# Reshaping a nanobody against a Pseudomonas LprI family protein

The target, a lysozyme inhibitor LprI family protein from Pseudomonas: MRKPETKTTWDSAHCAYAMREAAKDAVKEKYQNALATAKEYVDEGSLPKNVPAMMPPAQAAWEKFVEADCGVVGALVTGTASSTYQILCEYKHQIQRLHDLDHW

The starting nanobody, numbered sequentially along its chain: QVQLVESGGGLVRPGGSLRLSCAASGSSSGMGIMGWYRQAPGKQRELVARITGFDRIAYADSVKGRFTISRDNAKNAVYLQMNSLKPEDTAVYYCNARPSITSTESYWGQGTQVTVSS

Here is the predicted structure of the unmutated complex.
């Protein structure tokens, strides 16, 4: 069954949610790959042993920042659009994080 | 698909110098992490030097102050200047390249022999 071609408030919120979730999964995957690579470098003796231990707190701090920042974005909008603006804010942060992780 | 071509190995007397070169080809994107490893007969392969980006460098303790890694981003190439060479530096030197820390794969060259002998 083909989806309707028209965009509605429901379609926009649904798309935003799906985009955010896909981006979150991609960030998780890239983060896990970076952690694995860092551990490999420690095993080779080419990275200080404490570096992999620093990575989970850094990722967690970033996640908390996104939640707080996008919470403000959502709160500045009243009504049913509030959650959509928050979701899009979170999505944009995921996209930037994908780029930033490639440069760790 | 990605190919690494090493050059610059050879025979040199103790105290001598060599410069290794490695160029990566066949990639649609650059290699964010490039480095040199070495393996002597009967020993495990070990890191010699790695460069991430432009200036994030790691050296093995045994080569610090004697070896210098550098890169040319335009040529997608990495270099190892080896000074004050010692017999214990004798090994096959391998180039390694990885697109980024988030990549699941890296690429290896075929190796170039460095022999330090009187």
């Amino acid at each position: 069954m083909r989806k309707p071609e028209t965009k509605t408030t429901w379609d926009s919120a649904h798309c935003a949610y799906a985009m955010r979730e896909a981006a979150k999964d991609a960030v998780k995957e890239k983060y896990q790959n970076a952690l694995a690579t860092a551990k490999e470098y420690v095993d080779e003796g080419s990275l200080p042993k404490n570096v992999p231990a620093m990575m989970p707190p850094a990722q967690a701090a970033w996640e908390k920042f996104v939640e707080a920042d996008c919470g403000v974005v959502g709160a500045l909008v009243t009504g049913t659009a509030s959650s959509t603006y928050q979701i899009l804010c979170e999505y944009k942060h995921q996209i930037q994080r994908l780029h930033d992780l490639d440069h760790w | 698909q990605v190919q690494l071509v090493e050059s610059g190995g050879g025979l040199v007397r103790p105290g001598g110098s060599l410069r290794l070169s490695c160029a990566a080809s066949g990639s649609s994107s650059g290699m964010g992490i490039m480095g040199w490893y070495r393996q002597a007969p009967g020993k495990q392969r070990e890191l010699v030097a790695r460069i991430t980006g432009f200036d994030r460098i790691a050296y093995a303790d045994s080569v610090k102050g004697r070896f210098t890694i550098s890169r040319d981003n335009a040529k997608n190439a990495v270099y190892l200047q080896m000074n004050s060479l010692k017999p214990e530096d004798t090994a096959v030197y391998y180039c390694n390249a990885r697109p980024s820390i988030t990549s699941t794969e890296s690429y290896w060259g075929q190796g170039t022999q460095v022999t330090v002998s009187s």

All structures here are computed, and each mutation's effect on binding is judged from those models, not measured.

## CDR3 and the target's helical face

What do R50K, S100N and I101F do to the starting binder?

Prediction: The variant is predicted to bind better and becomes the running best. In CDR3, Phe101 keeps isoleucine's contacts with target Ala34, Thr37 and Trp104 and also reaches Ala38, Tyr41 and Leu47, plausibly filling a hydrophobic pocket. Binder Asn100 adds a hydrogen bond to target Asp102's backbone. In CDR2, Lys50 retains the salt bridge to target Glu44 but loses its hydrogen bonding to Ser46.

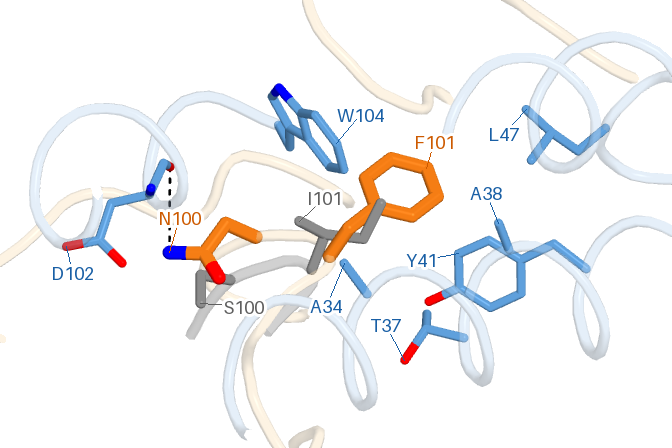
I101F and S100N by target Tyr41, Asp102 and Trp104, with old side chains gray, new ones orange and target residues blue. Only one of the repeated predictions is pictured each time, with dashes for its possible hydrogen bonds; some don't hold up in repeat predictions, and the text doesn't count them.

How does the running best take T52Y, R56S and F101L?

Prediction: Together they are predicted to be neutral and are not kept. Binder Leu101 gives up target Thr37 and Ala38 but stays against Ala34, Tyr41, Leu47 and Trp104, suggesting that another nonpolar side chain can serve. In CDR2, Tyr52 trades target Tyr41 for Leu47, and Ser56 lets go of Pro48.

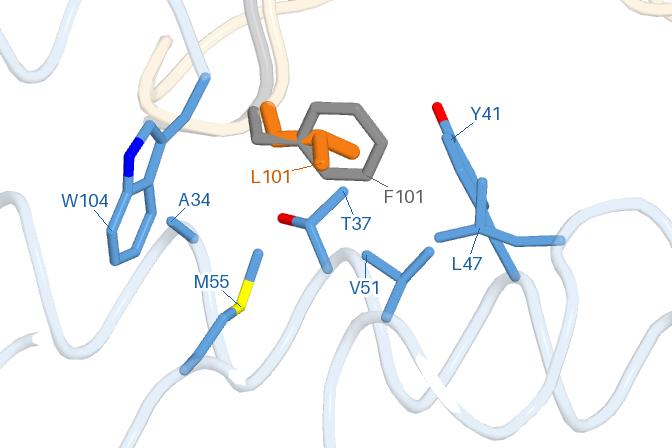
F101L among target Ala34, Tyr41, Leu47 and Trp104.

What about T102S and T104P, further along CDR3?

Prediction: The pair is predicted to be beneficial and is carried forward. Binder Ser102 still touches target Lys30 and exchanges a hydrogen bond to Asp102 for bonds to Asn33 and Leu101's backbone. Binder Pro104, like threonine, only grazes target Asn33; it may help by stiffening the loop.

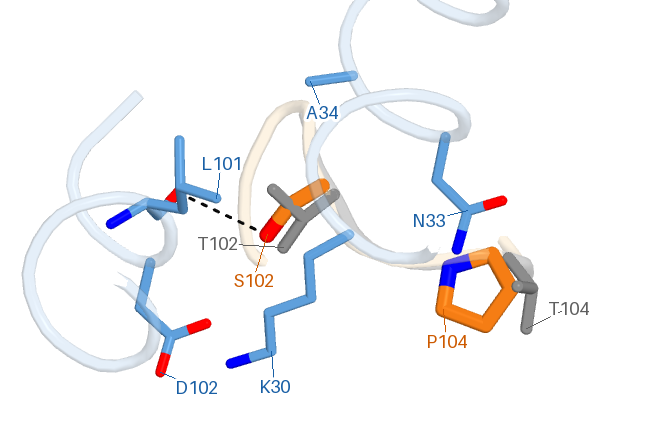
T102S and T104P near target Lys30, Asn33 and Leu101.

What happens with I33V in CDR1, plus T52A and F101R?

Prediction: This variant is far less likely to bind, by the model. Binder Arg101 loses target Ala34, Ala38 and Leu47 and the backbone pairing with Trp104, probably because a charge suits this nonpolar pocket poorly. Binder Val33 still meets target Tyr41, but Ala52 falls short.

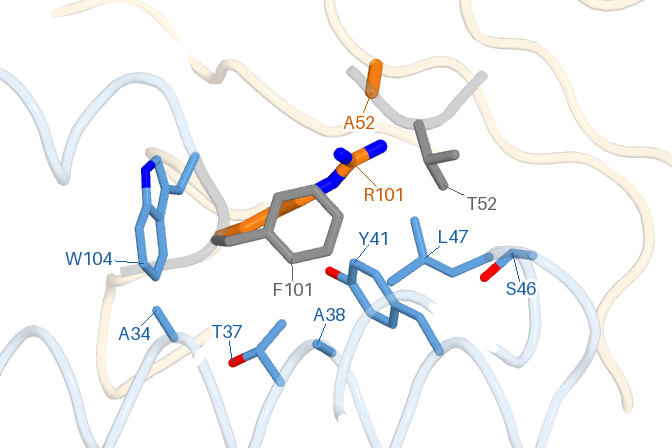
F101R and T52A with target Ala34, Tyr41, Leu47 and Trp104.

## CDR2, CDR3 and the surface around Tyr41

How do K50H and R56Y fare?

Prediction: They are predicted to be harmful. Binder His50 hydrogen-bonds to target Ser46, and Tyr56 spreads across the target's Ser46, Leu47 and Pro48 loop. The salt bridge to Glu44 disappears, however, as histidine is shorter and mostly uncharged, and that may outweigh the added packing.

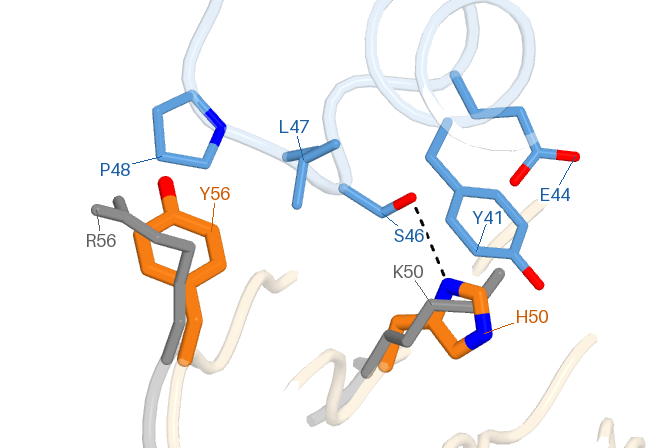
K50H and R56Y beside target Glu44, Ser46 and Pro48.

What comes of F101Y with P104V?

Prediction: Binding is predicted to be far worse. The model cannot place the binder reliably, so there are no contacts to read. Tyrosine's hydroxyl could be awkward in the pocket, and valine gives up proline's rigidity.

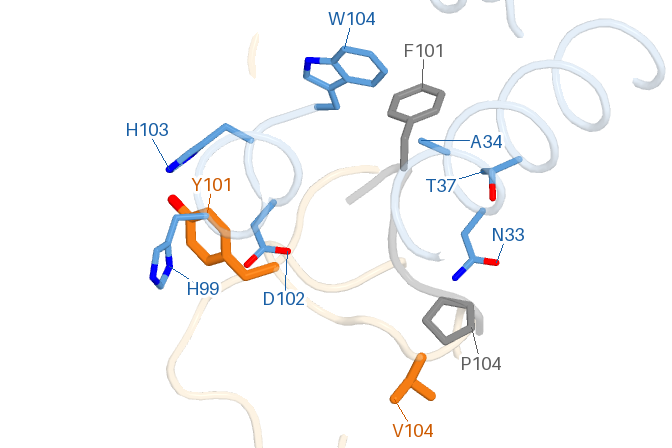
F101Y and P104V laid onto the earlier design's pose, near target Asn33, Ala34 and Trp104.

What is the effect of K50Y and T52L?

Prediction: The model rates them strongly deleterious. Binder Tyr50 and Leu52 both lean on target Tyr41, but tyrosine cannot replace the salt bridge to Glu44. Binder Phe101 also loses its backbone bonds to target Ala34 and Trp104, suggesting a disturbance that spreads to CDR3.

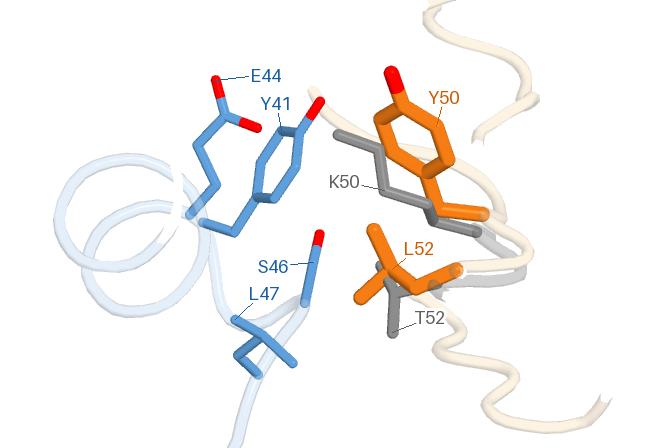
K50Y and T52L facing target Tyr41, Glu44 and Ser46.

Where do R98F, N100Y and S102T leave CDR3?

Prediction: The variant is much less likely to bind, and its placement is uncertain. In the running best, binder Arg98 hydrogen-bonds to target Thr37 and Tyr41, and Asn100 to Asp102's backbone. Bulky rings may suit these polar contacts poorly. Binder Thr102, present in earlier designs, is a weaker suspect.

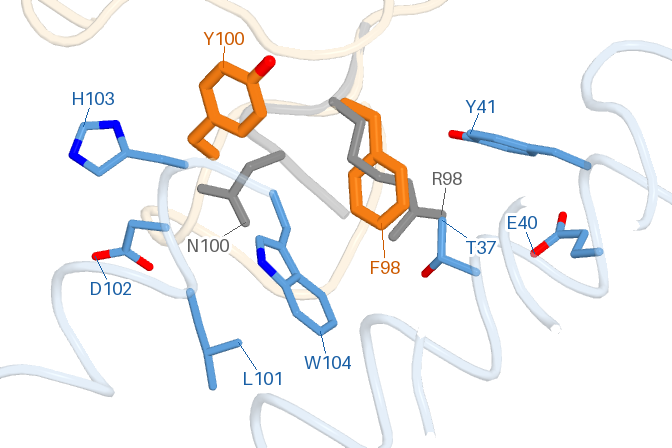
N100Y and R98F overlaid on the earlier design's pose, by target Thr37, Tyr41 and Asp102.

What follows from I33N and P104T?

Prediction: This pair is predicted to bind worse. Binder Asn33 still touches target Tyr41, though an amide is probably a poorer partner for the ring than isoleucine, and binder Arg98 loses its hydrogen bond to that tyrosine. Binder Thr104 remains peripheral but may loosen the loop.

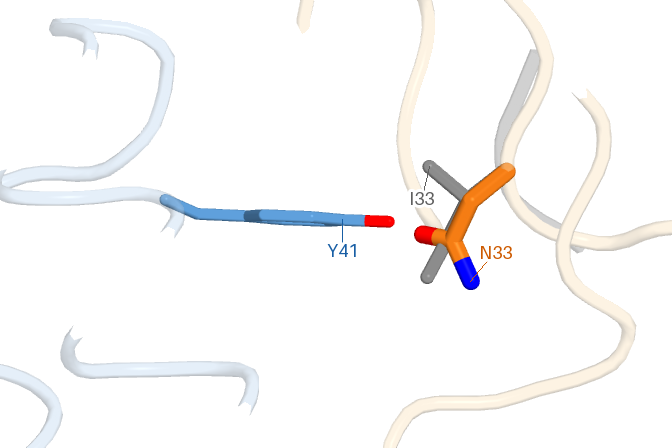
I33N next to target Tyr41.

How does the model judge N100F with S103D?

Prediction: It expects them to be harmful. Binder Phe100 rests on target Asp102, but its side chain cannot hydrogen-bond as asparagine can, and the bond to that residue's backbone goes. Binder Asp103 stays at the fringe, while Thr52 slips off target Tyr41.

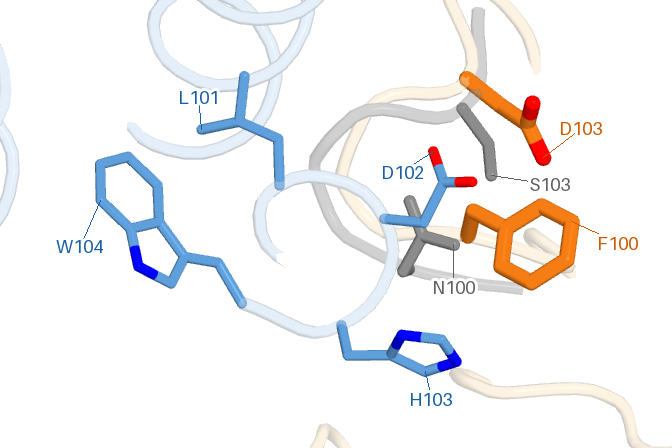
N100F and S103D near target Asp102 and Trp104.

What do K50Y, T52V and S103Y bring?

Prediction: They bring a large drop in predicted binding. Binder Tyr50 again contacts target Tyr41 in place of Glu44 and Ser46. Binder Val52 has no lasting contact, and Tyr103 merely brushes target Thr37. The missing salt bridge is a likely contributor.

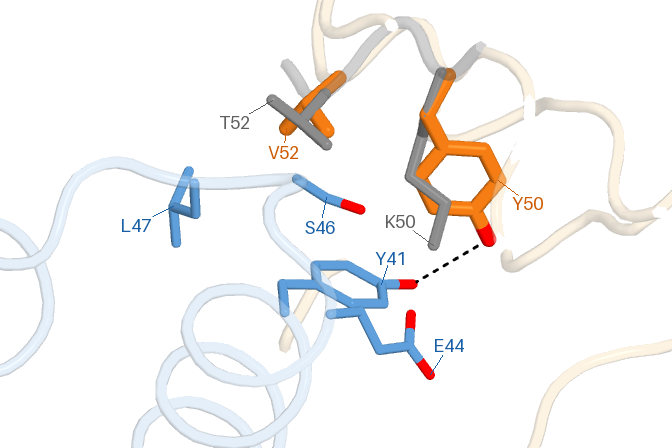
K50Y and T52V with target Tyr41, Glu44 and Ser46.

What if K50F, N100R and F101W arrive together?

Prediction: The combination is predicted to be very harmful, and no dependable complex emerges. Binder Phe50 has no charge to offer target Glu44, while Arg100 and Trp101 may be too large for their sites, but these causes cannot be separated.

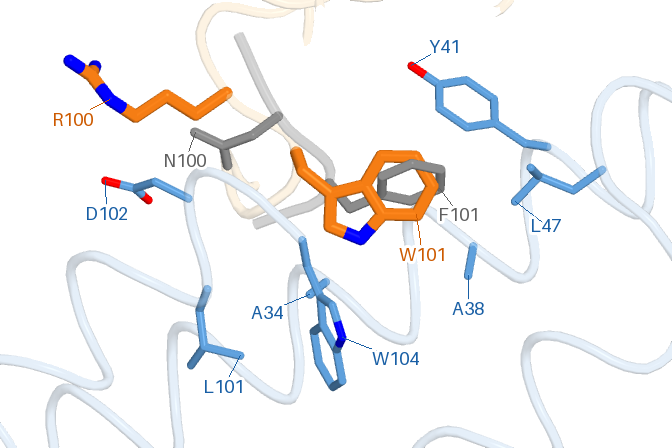
F101W and N100R placed on the earlier design's pose, by target Tyr41, Asp102 and Trp104.

## The pocket and its rim

How do I33F and S102Q play out?

Prediction: The variant is predicted to bind far worse. Binder Phe33 keeps contact with target Tyr41. Binder Gln102 reaches target Ala34 and bonds to Asp102, but loses Leu101's backbone, and binder Asn100 comes away from Asp102 entirely. The larger side chains may push CDR3 out of position.

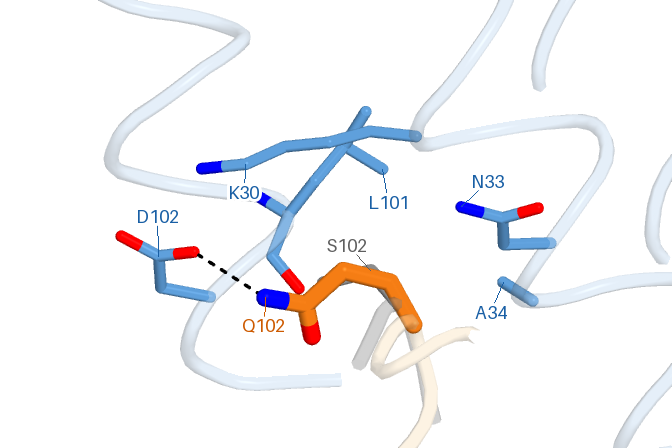
S102Q among target Lys30, Ala34, Leu101 and Asp102.

What is the result of R56Y, R98H and F101Y?

Prediction: The three are predicted to be strongly deleterious, although the contacts explain little. Binder Tyr56 still touches target Pro48, Tyr101 reproduces phenylalanine's contacts, and His98 loses only the hydrogen bond to target Thr37. A buried hydroxyl or the removal of positive charge could be responsible.

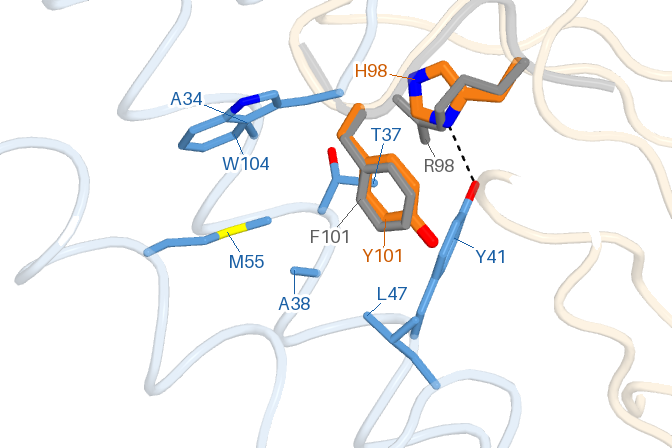
F101Y and R98H by target Thr37, Tyr41 and Trp104.

And T52R alongside F101Y and P104V?

Prediction: Binding is far less likely, by the model, which settles on no trustworthy arrangement. Binder Arg52 replaces a threonine that lay against target Tyr41. The other mutations fared similarly without it, so little can be said about the arginine.

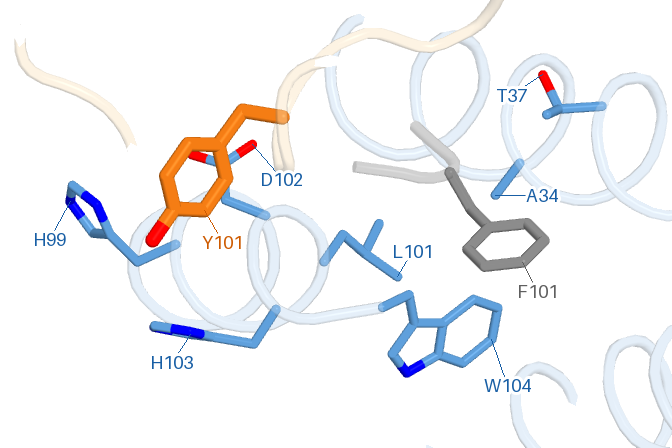
F101Y superimposed on the earlier design's pose, near target Ala34, Thr37 and Trp104.

What changes with G30R, K50R and T52I?

Prediction: The variant is predicted to bind better and takes over as the running best. The restored binder Arg50 keeps the salt bridge to target Glu44, while its broader tip hydrogen-bonds to Ser46 and lies against Tyr41. Binder Ile52 offers that ring a more hydrophobic partner than threonine. Binder Arg30, in CDR1, makes no lasting contact, so its role is unclear.

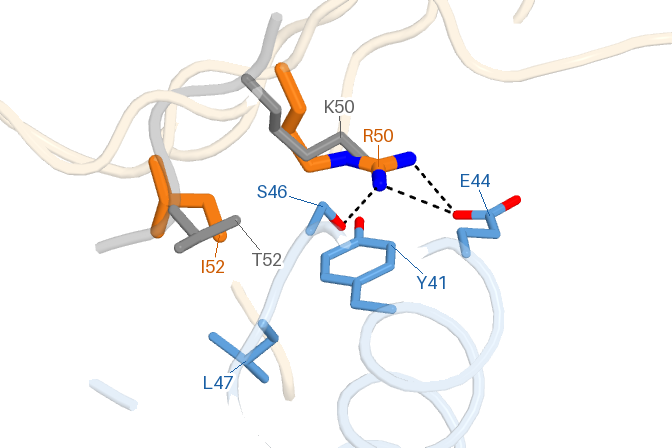
K50R and T52I beside target Tyr41, Glu44 and Ser46.

How do P99A, N100S and S102A compare with the running best?

Prediction: They are predicted to be harmless but no improvement, and are left behind. Binder position 99 stays clear of the target, and Ser100 preserves the bond to target Asp102's backbone. Binder Ala102 keeps its contacts with target Lys30, Asn33 and Leu101, losing only the hydrogen bond to Leu101, so the hydroxyl looks dispensable.

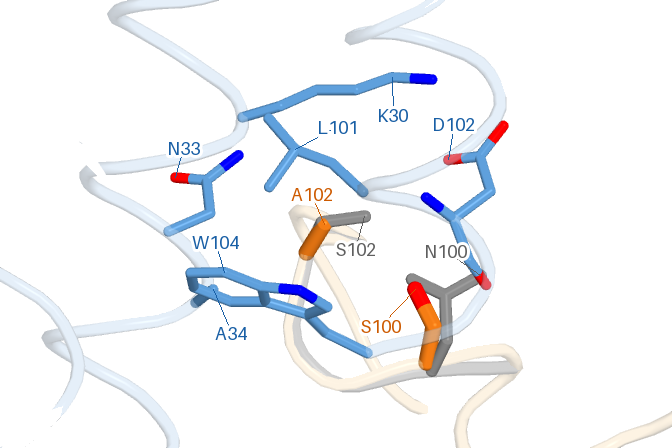
S102A and N100S near target Lys30, Leu101 and Asp102.

What do I33A, R98A and S102T do?

Prediction: They make predicted binding far worse and leave the binder's position unresolved. Alanines probably remove the support that binder Ile33 gave target Tyr41 and binder Arg98 gave target Thr37. The share due to binder Thr102 is unknown.

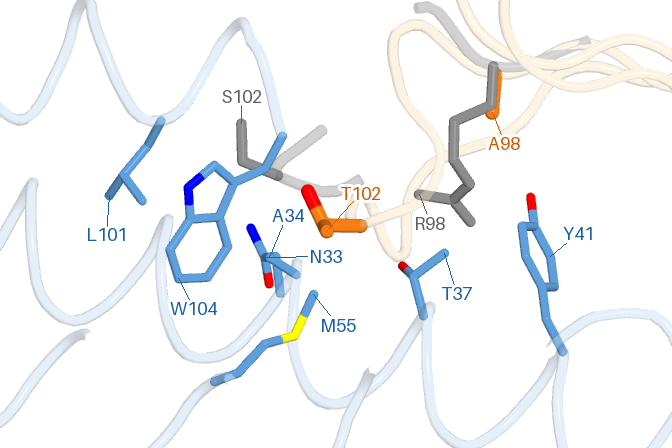
S102T and R98A laid onto the earlier design's pose, by target Asn33, Thr37 and Tyr41.

## The whole interface

The best design carries G30R, T52I, S100N, I101F, T102S and T104P. It is predicted to bind far better than the start, with a confidently modelled interface.

Its sequence: QVQLVESGGGLVRPGGSLRLSCAASGSSSRMGIMGWYRQAPGKQRELVARIIGFDRIAYADSVKGRFTISRDNAKNAVYLQMNSLKPEDTAVYYCNARPNFSSPESYWGQGTQVTVSS

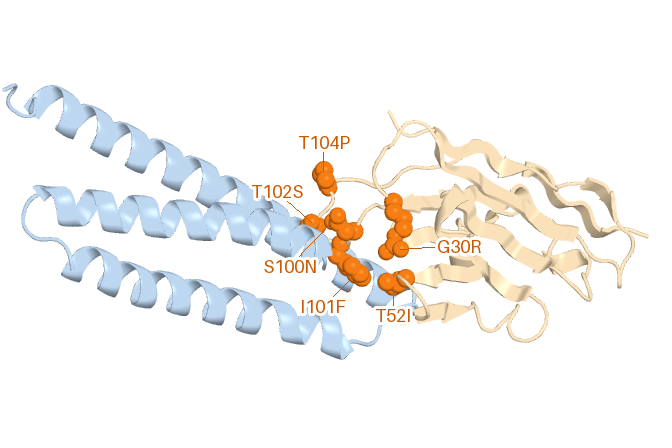
The final complex, with the target pale blue, the binder pale orange and side chains that differ from the start as orange spheres.

Because mutations always came in groups, each position's preference is an inference. The predictions favor a nonpolar anchor at binder position 101, in the pocket lined by target Ala34, Ala38, Tyr41, Leu47 and Trp104. Phenylalanine fits and leucine appears tolerated, whereas every variant with tyrosine, tryptophan or arginine there fared badly.

They also favor arginine or lysine at binder position 50, paired with target Glu44, which binder framework residue Tyr37 also hydrogen-bonds. Binder Ile33 and Ile52 sit against target Tyr41, and binder Arg98, against target Thr37, was never replaced without a large predicted loss.

Around the anchor, the models prefer compact binder side chains: asparagine or serine at 100 and serine or alanine at 102, with proline at 104 possibly steadying the loop. They argue against bulk on either side of the anchor, and against trading the charge at position 50 for an aromatic ring.